# Fitting a helical minibinder to a BclA C-terminal domain

A surface made largely of proline, valine and alanine gives a binder few side chains with which to form hydrogen bonds. The binder must find its grip among shallow nonpolar shapes, exposed backbone and the occasional charge. This is the problem posed by a site on the BclA C-terminal domain-containing protein from Oscillospiraceae. All structures and changes in binding described here come from computation, not experiment.

Target: MMIDASLGRASCCGSCGGMQPCPPFPPPFPPQPFPPIPVPQQEPDSIQLRLAAAQTALANGAAIPFASAVRQIGNGLRYDAGSGAVTVQEPGVYAFSWQVLVQAPAEDTAAPVIALQSLDGQTVLGYSGIPAAAAANGALVSGTAVAPLPAGTAWVLVNASGAPLDIPAAGTAPAVFAGNMTVTEVPVR

Starting design: RRTLFDYLFENYDFTMEEFQEFLAEFLRENADDLGYFTDVEDLLEFMMEMFLEFLRRRRRRHQ

Predicted structure:
């Protein structure tokens, strides 16, 4: 339902003549204790994804297979583990941040590159990468992107290196991840 | 804290469908250039100006 903008303006002045007189005072209703409909939380939406398992030879173009969301605020973002995509449920401006531990075999000279792109691959929101030599023993590739996104669009983090990548196990401690991505709706001041 | 939509909705008359259409158009036209904004606030201000122009164009078409 559209909000009537005339209610948001304190501009009813003496020149509000003609077809739109100042409205009379409303009838003497008691104040409602609060609305019967739950008011949605007005916090920006966010989701955090963690890589479930190490990856051996993740193909060029393949989505990084995050597990289910480890944290989610609101319903404006949804993760689909089948496609590896975050789907935008509410239109807005979103900030992405990712960290992926990558390793390439020593004989592979392709530099690791991670891209954030639409599920169909037609729109790329950002790339991040490291030199090939840095990936020989495992290295963290990180990146960010900020974009206005319509509802119904779907976004994946993919190997964009032109060659397979390994995502090795990061360790056994509970807080250690080989892959992480957060998506947060950008607030305004 | 509030979102761009909530801020605009408090101040202007439009529908979620109109905001959705604007974002789709804006992304299609500007995706390659988003990296040129060095400050998110500058991007948000630009988007607000473009959204208001989008609404003005849309209102003219429906008169």
């Amino acid at each position: 339902m559209m909000i009537d903008a005339s209610l948001g303006r304190a501009s009813c002045c003496g020149s509000c003549g003609g077809m739109q007189p100042c409205p009379p005072f409303p009838p003497p209703f008691p104040p409602q204790p609060f609305p019967p409909i739950p008011v949605p939380q007005q916090e920006p939406d966010s989701i955090q994804l963690r890589l479930a398992a190490a990856q051996t030879a993740l193909a060029n173009g393949a989505a990084i297979p995050f597990a289910s969301a480890v944290r989610q605020i609101g319903n404006g973002l949804r993760y689909d583990a089948g496609s590896g995509a975050v789907t935008v449920q509410e239109p807005g401006v979103y900030a992405f941040s990712w960290q992926v531990l990558v390793q390439a075999p020593a004989e592979d000279t392709a530099a690791p590159v991670i891209a954030l792109q639409s599920l169909d691959g037609q729109t790329v929101l950002g790339y991040s990468g490291i030199p090939a030599a840095a990936a020989a023993n495992g290295a963290l590739v990180s990146g960010t992107a900020v974009a206005p996104l319509p509802a119904g669009t779907a976004w994946v983090l993919v190997n964009a290196s032109g060659a397979p990548l390994d995502i090795p196990a990061a360790g056994t401690a509970p807080a250690v991840f080989a892959g992480n991505m957060t998506v947060t709706e950008v607030p305004v001041r | 804290r509030r979102t761009l939509f909530d801020y605009l909705f408090e101040n202007y008359d439009f529908t979620m469908e109109e905001f959705q259409e604007f974002l789709a158009e804006f992304l299609r036209e500007n995706a390659d250039d988003l990296g040129y904004f060095t400050d998110v606030e500058d991007l948000l201000e630009f988007m607000m100006e473009m959204f208001l122009e989008f609404l003005r164009r849309r209102r003219r078409r429906h008169q």

The binder has 63 residues. Its N-terminus lies along the target's C-terminal tail, V186 to R189, while its helices 2 and 3 cover target residues P91 to V93 and V146 to A151. Each trial makes one mutation in the reference, meaning the best design so far.

## Helix 2 and the binder's loops

Trial 1, F26Q, replaces a helix 2 phenylalanine that rests against the target's P148. The modelled interaction gets much weaker, and no reliable binding arrangement emerges. A polar amide is probably a poor cover for the proline's hydrocarbon ring.

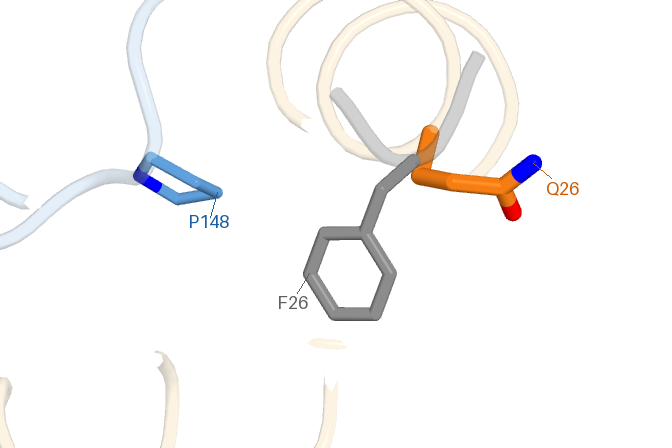
F26Q laid onto the earlier pose near target P148, with the old side chain gray, the new one orange and target residues blue. These views use one predicted model apiece and draw its polar contacts as dashes; some don't hold up in repeat predictions, and the text doesn't count them.

Trial 2 is T3V, at a binder threonine touching the target's P44 and E185. The predicted effect is strongly negative, with no dependable pose. Valine has nearly the same shape, so the missing hydroxyl may matter beside the charged glutamate, although no specific hydrogen bond is evident.

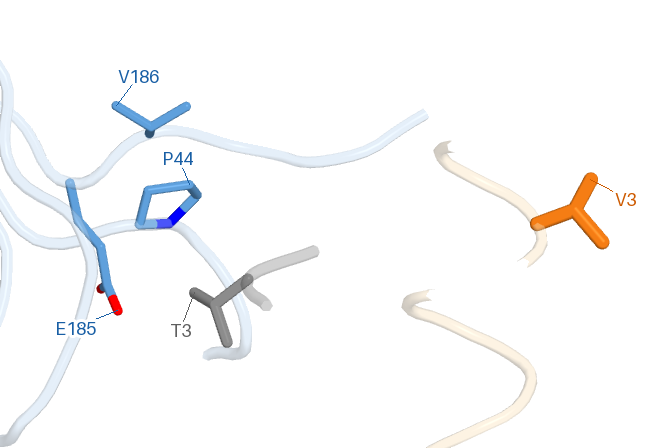
T3V laid onto the earlier pose, with target P44, E185 and V186.

In trial 3, L23H changes a leucine nestled among the target's P91, G92, L149 and P150. The variant underperforms badly in silico and cannot be placed with confidence. Histidine's rigid, polar ring likely suits this nonpolar patch poorly.

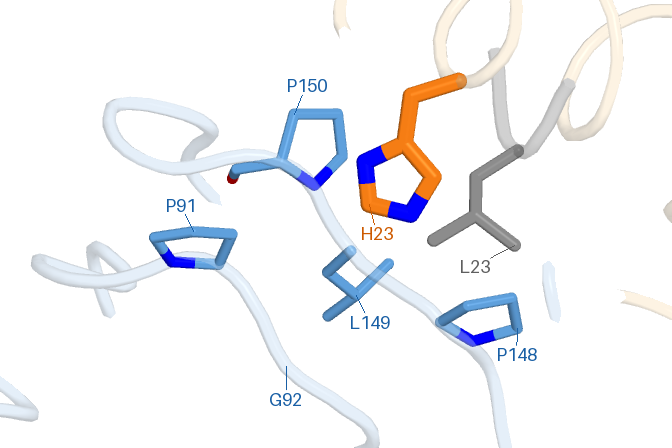
L23H with target P91, G92 and P148 to P150.

Trial 4, D13M, alters a loop aspartate that has no lasting contact with the target. It is predicted to be very harmful, leaving the pose uncertain. Contacts do not explain this, but the aspartate may help shape the binder's own loop.

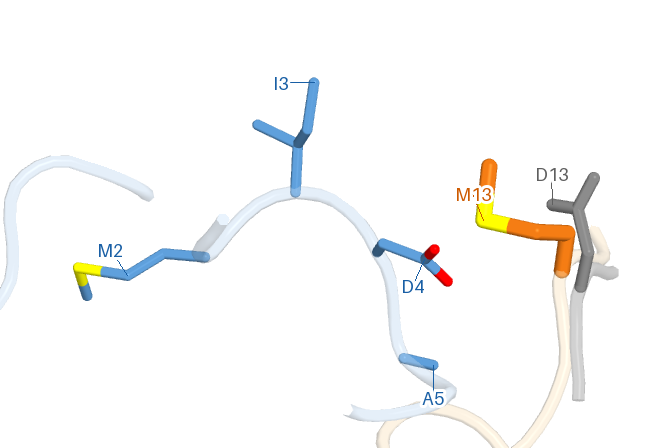
D13M with target M2, I3, D4 and A5.

Trial 5 returns to the phenylalanine against target P148 with F26M. Predicted binding is about unchanged. Methionine still touches P148, and elsewhere binder R2 and L27 gain contact with target V188 and L149, respectively, while binder L44 loses target V93. Taken with F26Q, this suggests that nonpolar character matters here more than aromaticity. The starting design remains the reference.

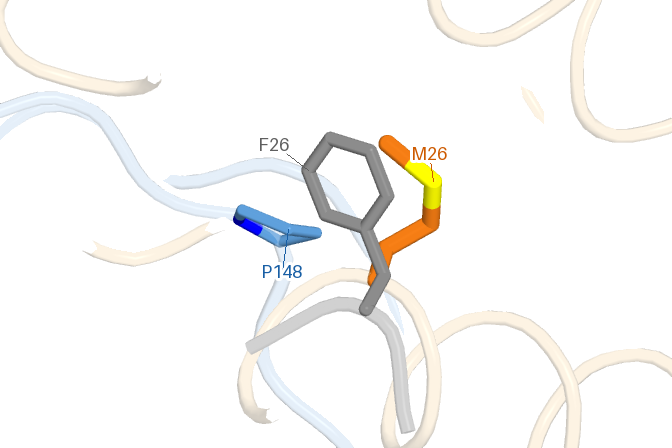
F26M beside target P148.

## The target's tail and the patch around P148

Trial 6, E41Q, neutralizes a helix 3 glutamate that forms a salt bridge with the target's R189. The modelled interaction gets stronger, and the mutation is carried forward. The glutamine lies against R189 and hydrogen-bonds to the backbone of target P187 and R189. Binder L27 gains target P148, while binder Y7 and L23 lose target V188 and L149, respectively. An amide can donate hydrogen bonds as well as accept them, which plausibly makes it a better partner for exposed backbone than a carboxylate.

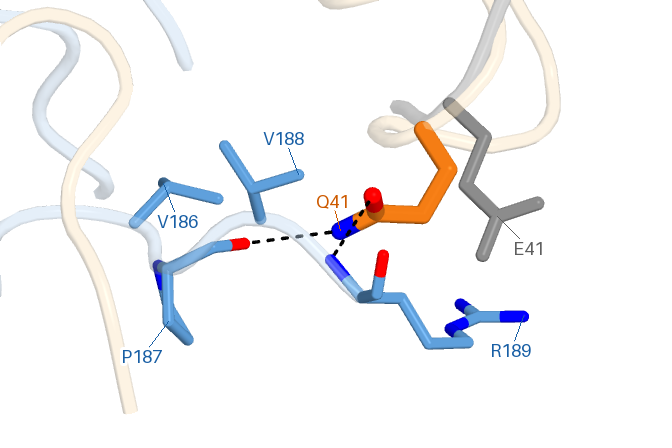
E41Q with target V186 to R189.

Trial 7 is R2K, at a binder residue whose backbone hydrogen-bonds to the backbone of target V188. The swap is predicted to be harmless but brings no gain, so it is not kept. Lysine preserves the bond, as expected for an interaction that does not use the side chain.

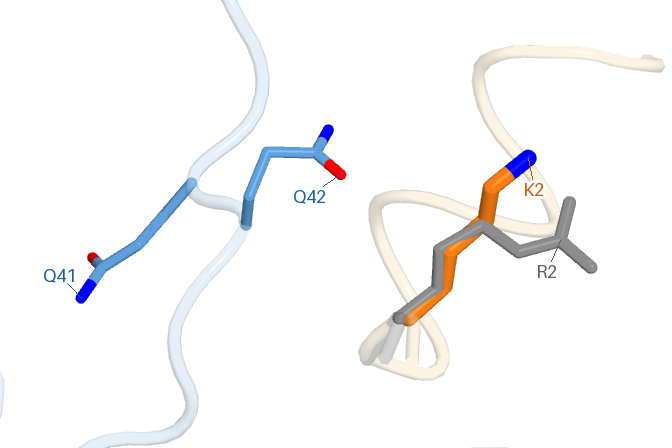
R2K with target Q41 and Q42.

In trial 8, L34V shortens a loop leucine that contacts the target's A147 and P148. This is predicted to weaken binding. Valine only grazes target V146 and P148, and binder L27 also loses P148. The position appears to need leucine's reach.

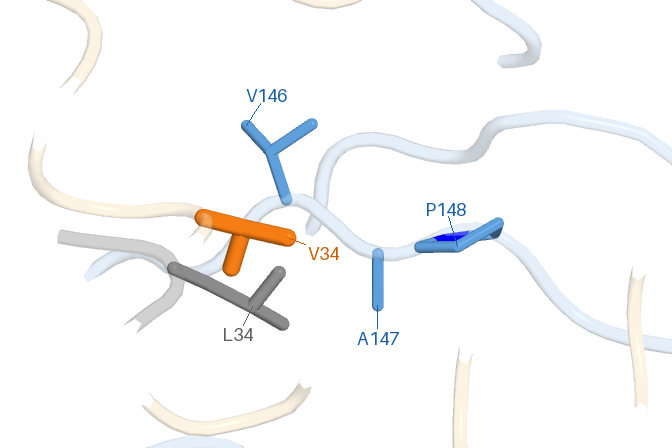
L34V with target V146, A147 and P148.

Trial 9, T3I, revisits the threonine, which in the current reference touches target E185. The variant underperforms by a wide margin in silico. Isoleucine meets target P187 and V188 instead, and the binder shifts. Despite some new contacts elsewhere, binder R2 loses its backbone bond to V188, and binder L23 and A24 lose target G92 and P150, respectively. As with T3V, a purely nonpolar side chain seems unable to take over threonine's role.

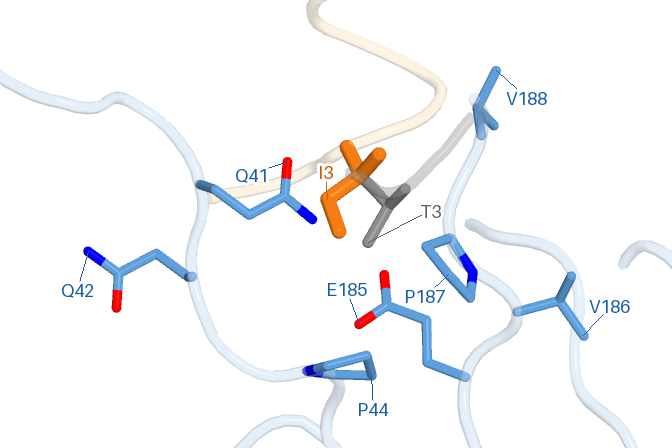
T3I with target Q41, Q42, P44 and E185 to V188.

Trial 10 makes L23Q, where the leucine now contacts target P91, G92 and P150. The predicted effect is severely negative, and no convincing complex forms. Glutamine is more flexible than histidine, so polarity is the likelier shared problem.

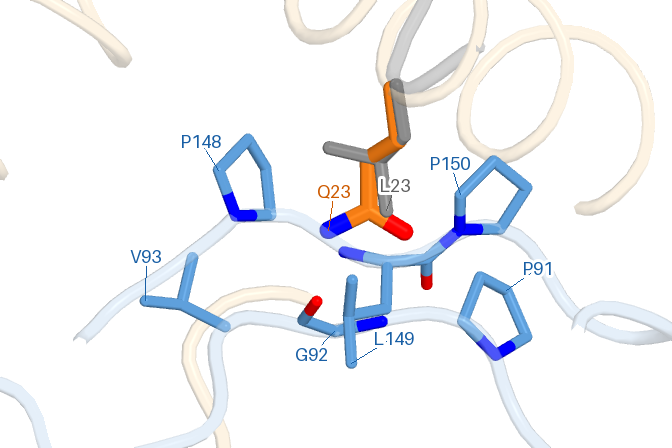
L23Q laid onto the earlier pose, with target P91 to V93 and P148 to P150.

Trial 11, R1A, trims the binder's first residue, which leans on target P187. The modelled interaction gets weaker. Alanine still touches P187, so the contacts give no clear explanation, though arginine's greater surface or its charge may contribute. The reference still carries E41Q alone.

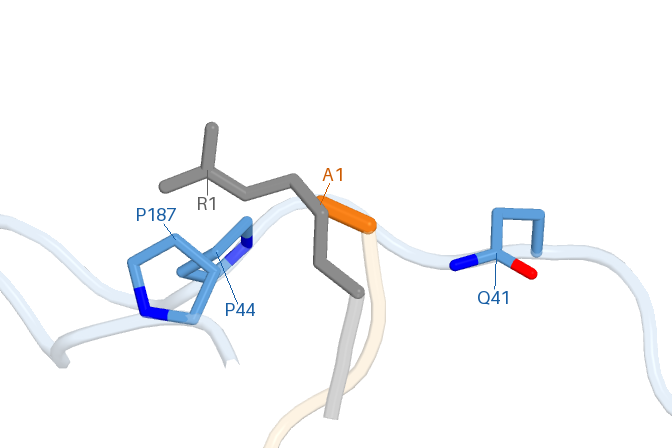
R1A with target Q41, P44 and P187.

## The proline-rich patch and the binder's periphery

Trial 12 is Q20N. This helix 2 glutamine touches the target's P150 and A151 and hydrogen-bonds to the A151 backbone. The variant outperforms the reference in silico and replaces it. The pose adjusts, and asparagine keeps those interactions while also meeting target P91. Holding the same amide on a shorter chain may allow a snugger fit.

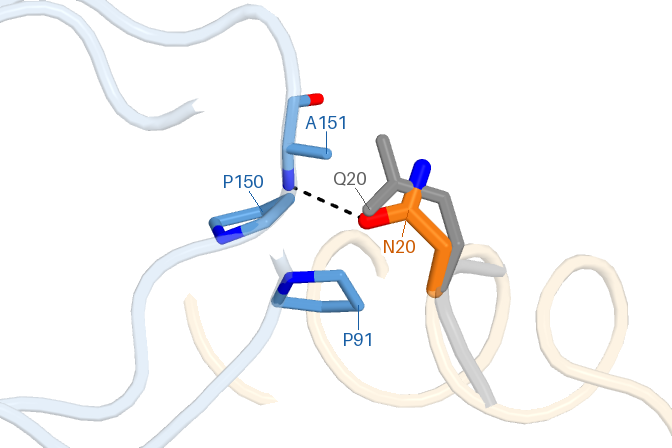
Q20N with target P91, P150 and A151, the old binder laid onto the new pose.

In trial 13, D32A removes a loop carboxylate that makes no persistent target contact. The predicted effect is neutral, and the mutation is not retained. Although the pose moves, alanine also stays clear of the target, suggesting that this side chain contributes little.

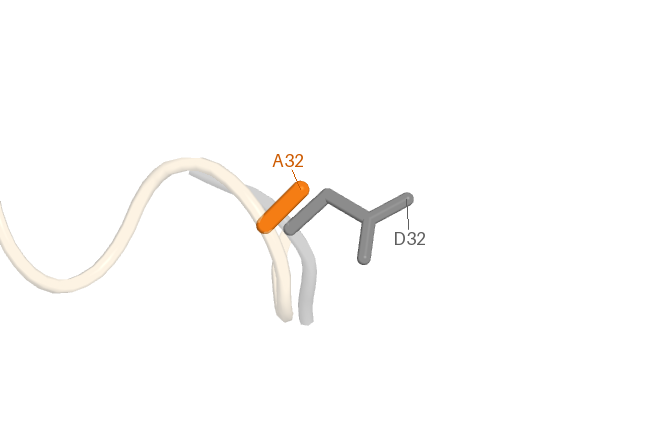
D32A, with no target residue close enough to be drawn.

Trial 14, D39W, replaces a loop aspartate that only brushes the target's R189. It is predicted to weaken binding greatly. Tryptophan finds no steady contact, and the binder shifts. Binder L23 and V40 gain target L149 and V146, respectively, but binder N20 loses target P91, L23 loses target G92, and binder Q41 loses its bond to the target's P187 backbone. Aspartate often caps the start of a helix, so the mutation may unsettle nearby helix 3.

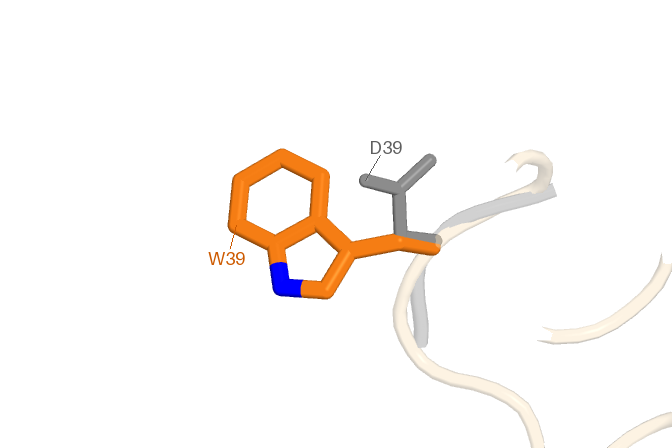
D39W, the old binder laid onto the new pose, with no target residue close enough to be drawn.

Trial 15 makes L23V, at the leucine against target P91, G92 and P150. The mutation is predicted to be helpful and joins the reference. In an adjusted pose, valine gives up G92 but touches P91, P148, L149 and P150. Unlike histidine and glutamine it keeps the position nonpolar, and its compactness probably lets helix 2 settle better among the prolines.

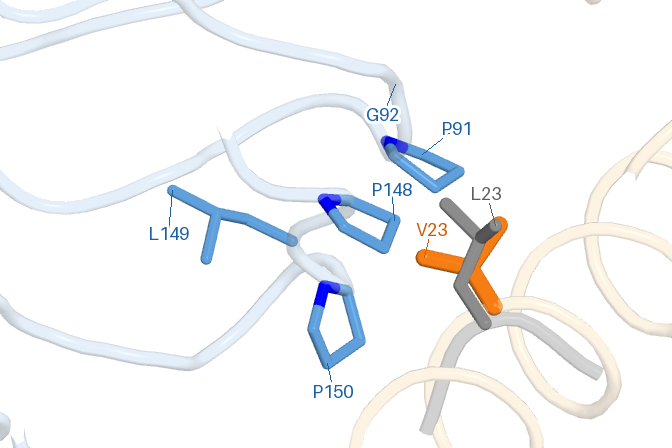
L23V with target P91, G92 and P148 to P150.

Trial 16, V23Q, replaces that valine and its contacts with target P91 and P148 to P150. The modelled interaction gets far weaker. Glutamine keeps P148 and P150 but loses P91 and L149. Again, the likely cost is an amide confined against a nonpolar surface.

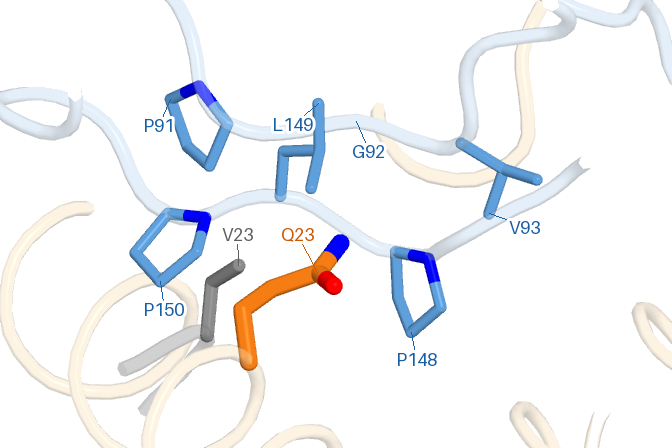
V23Q with target P91 to V93 and P148 to P150.

Trial 17, M50K, changes a helix 3 methionine with no sustained target contact. The variant performs about as well as the reference in silico and is not adopted. Lysine makes no regular contact either, which probably explains why the added charge is tolerated.

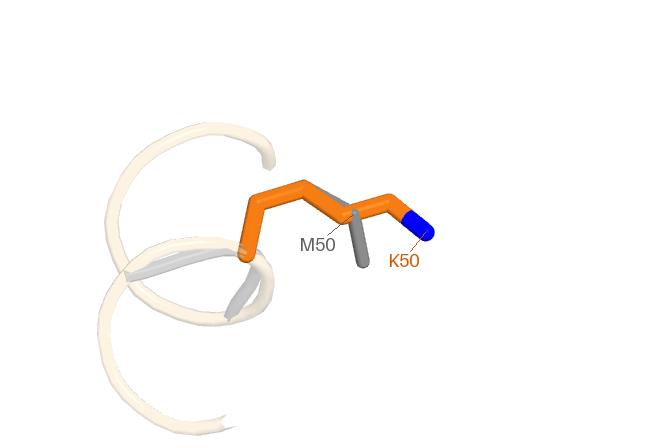
M50K, with no target residue close enough to be drawn.

## The whole interface

The best design carries E41Q, Q20N and L23V. It far outperforms the starting design in silico, and its interface is predicted with confidence.

Final design: RRTLFDYLFENYDFTMEEFNEFVAEFLRENADDLGYFTDVQDLLEFMMEMFLEFLRRRRRRHQ

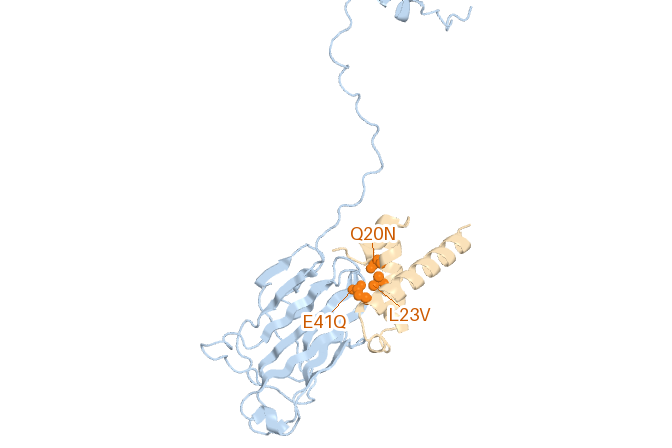
The final complex, with the target pale blue, the binder pale orange and side chains that differ from the start as orange spheres.

The predictions favor a nonpolar center fitted closely to the target's P91 and P148 to P150. On the binder, that means a compact valine at 23, a larger hydrophobe such as phenylalanine or methionine at 26, and leucine's length at 34. Binder M16, F19, A24, L27, V40, L44, M47 and M48 extend the nonpolar surface, and L4 meets target V188, though none of these is mutated here.

At the edges, the predictions favor neutral amides that bond to target backbone: asparagine at binder position 20 for A151, and glutamine at 41 for P187 and R189. Along the target's tail, they favor arginine over alanine at binder position 1, threonine at 3, and a preserved backbone bond from position 2, where arginine and lysine both serve.

The changes they disfavor are polar side chains at binder positions 23 and 26, nonpolar replacements for T3, and shortening of R1 or L34. Little direct contact is no guarantee of freedom either: binder positions 32 and 50 tolerate the changes tried, but bulky hydrophobes in place of D13 or D39 are predicted to weaken binding sharply.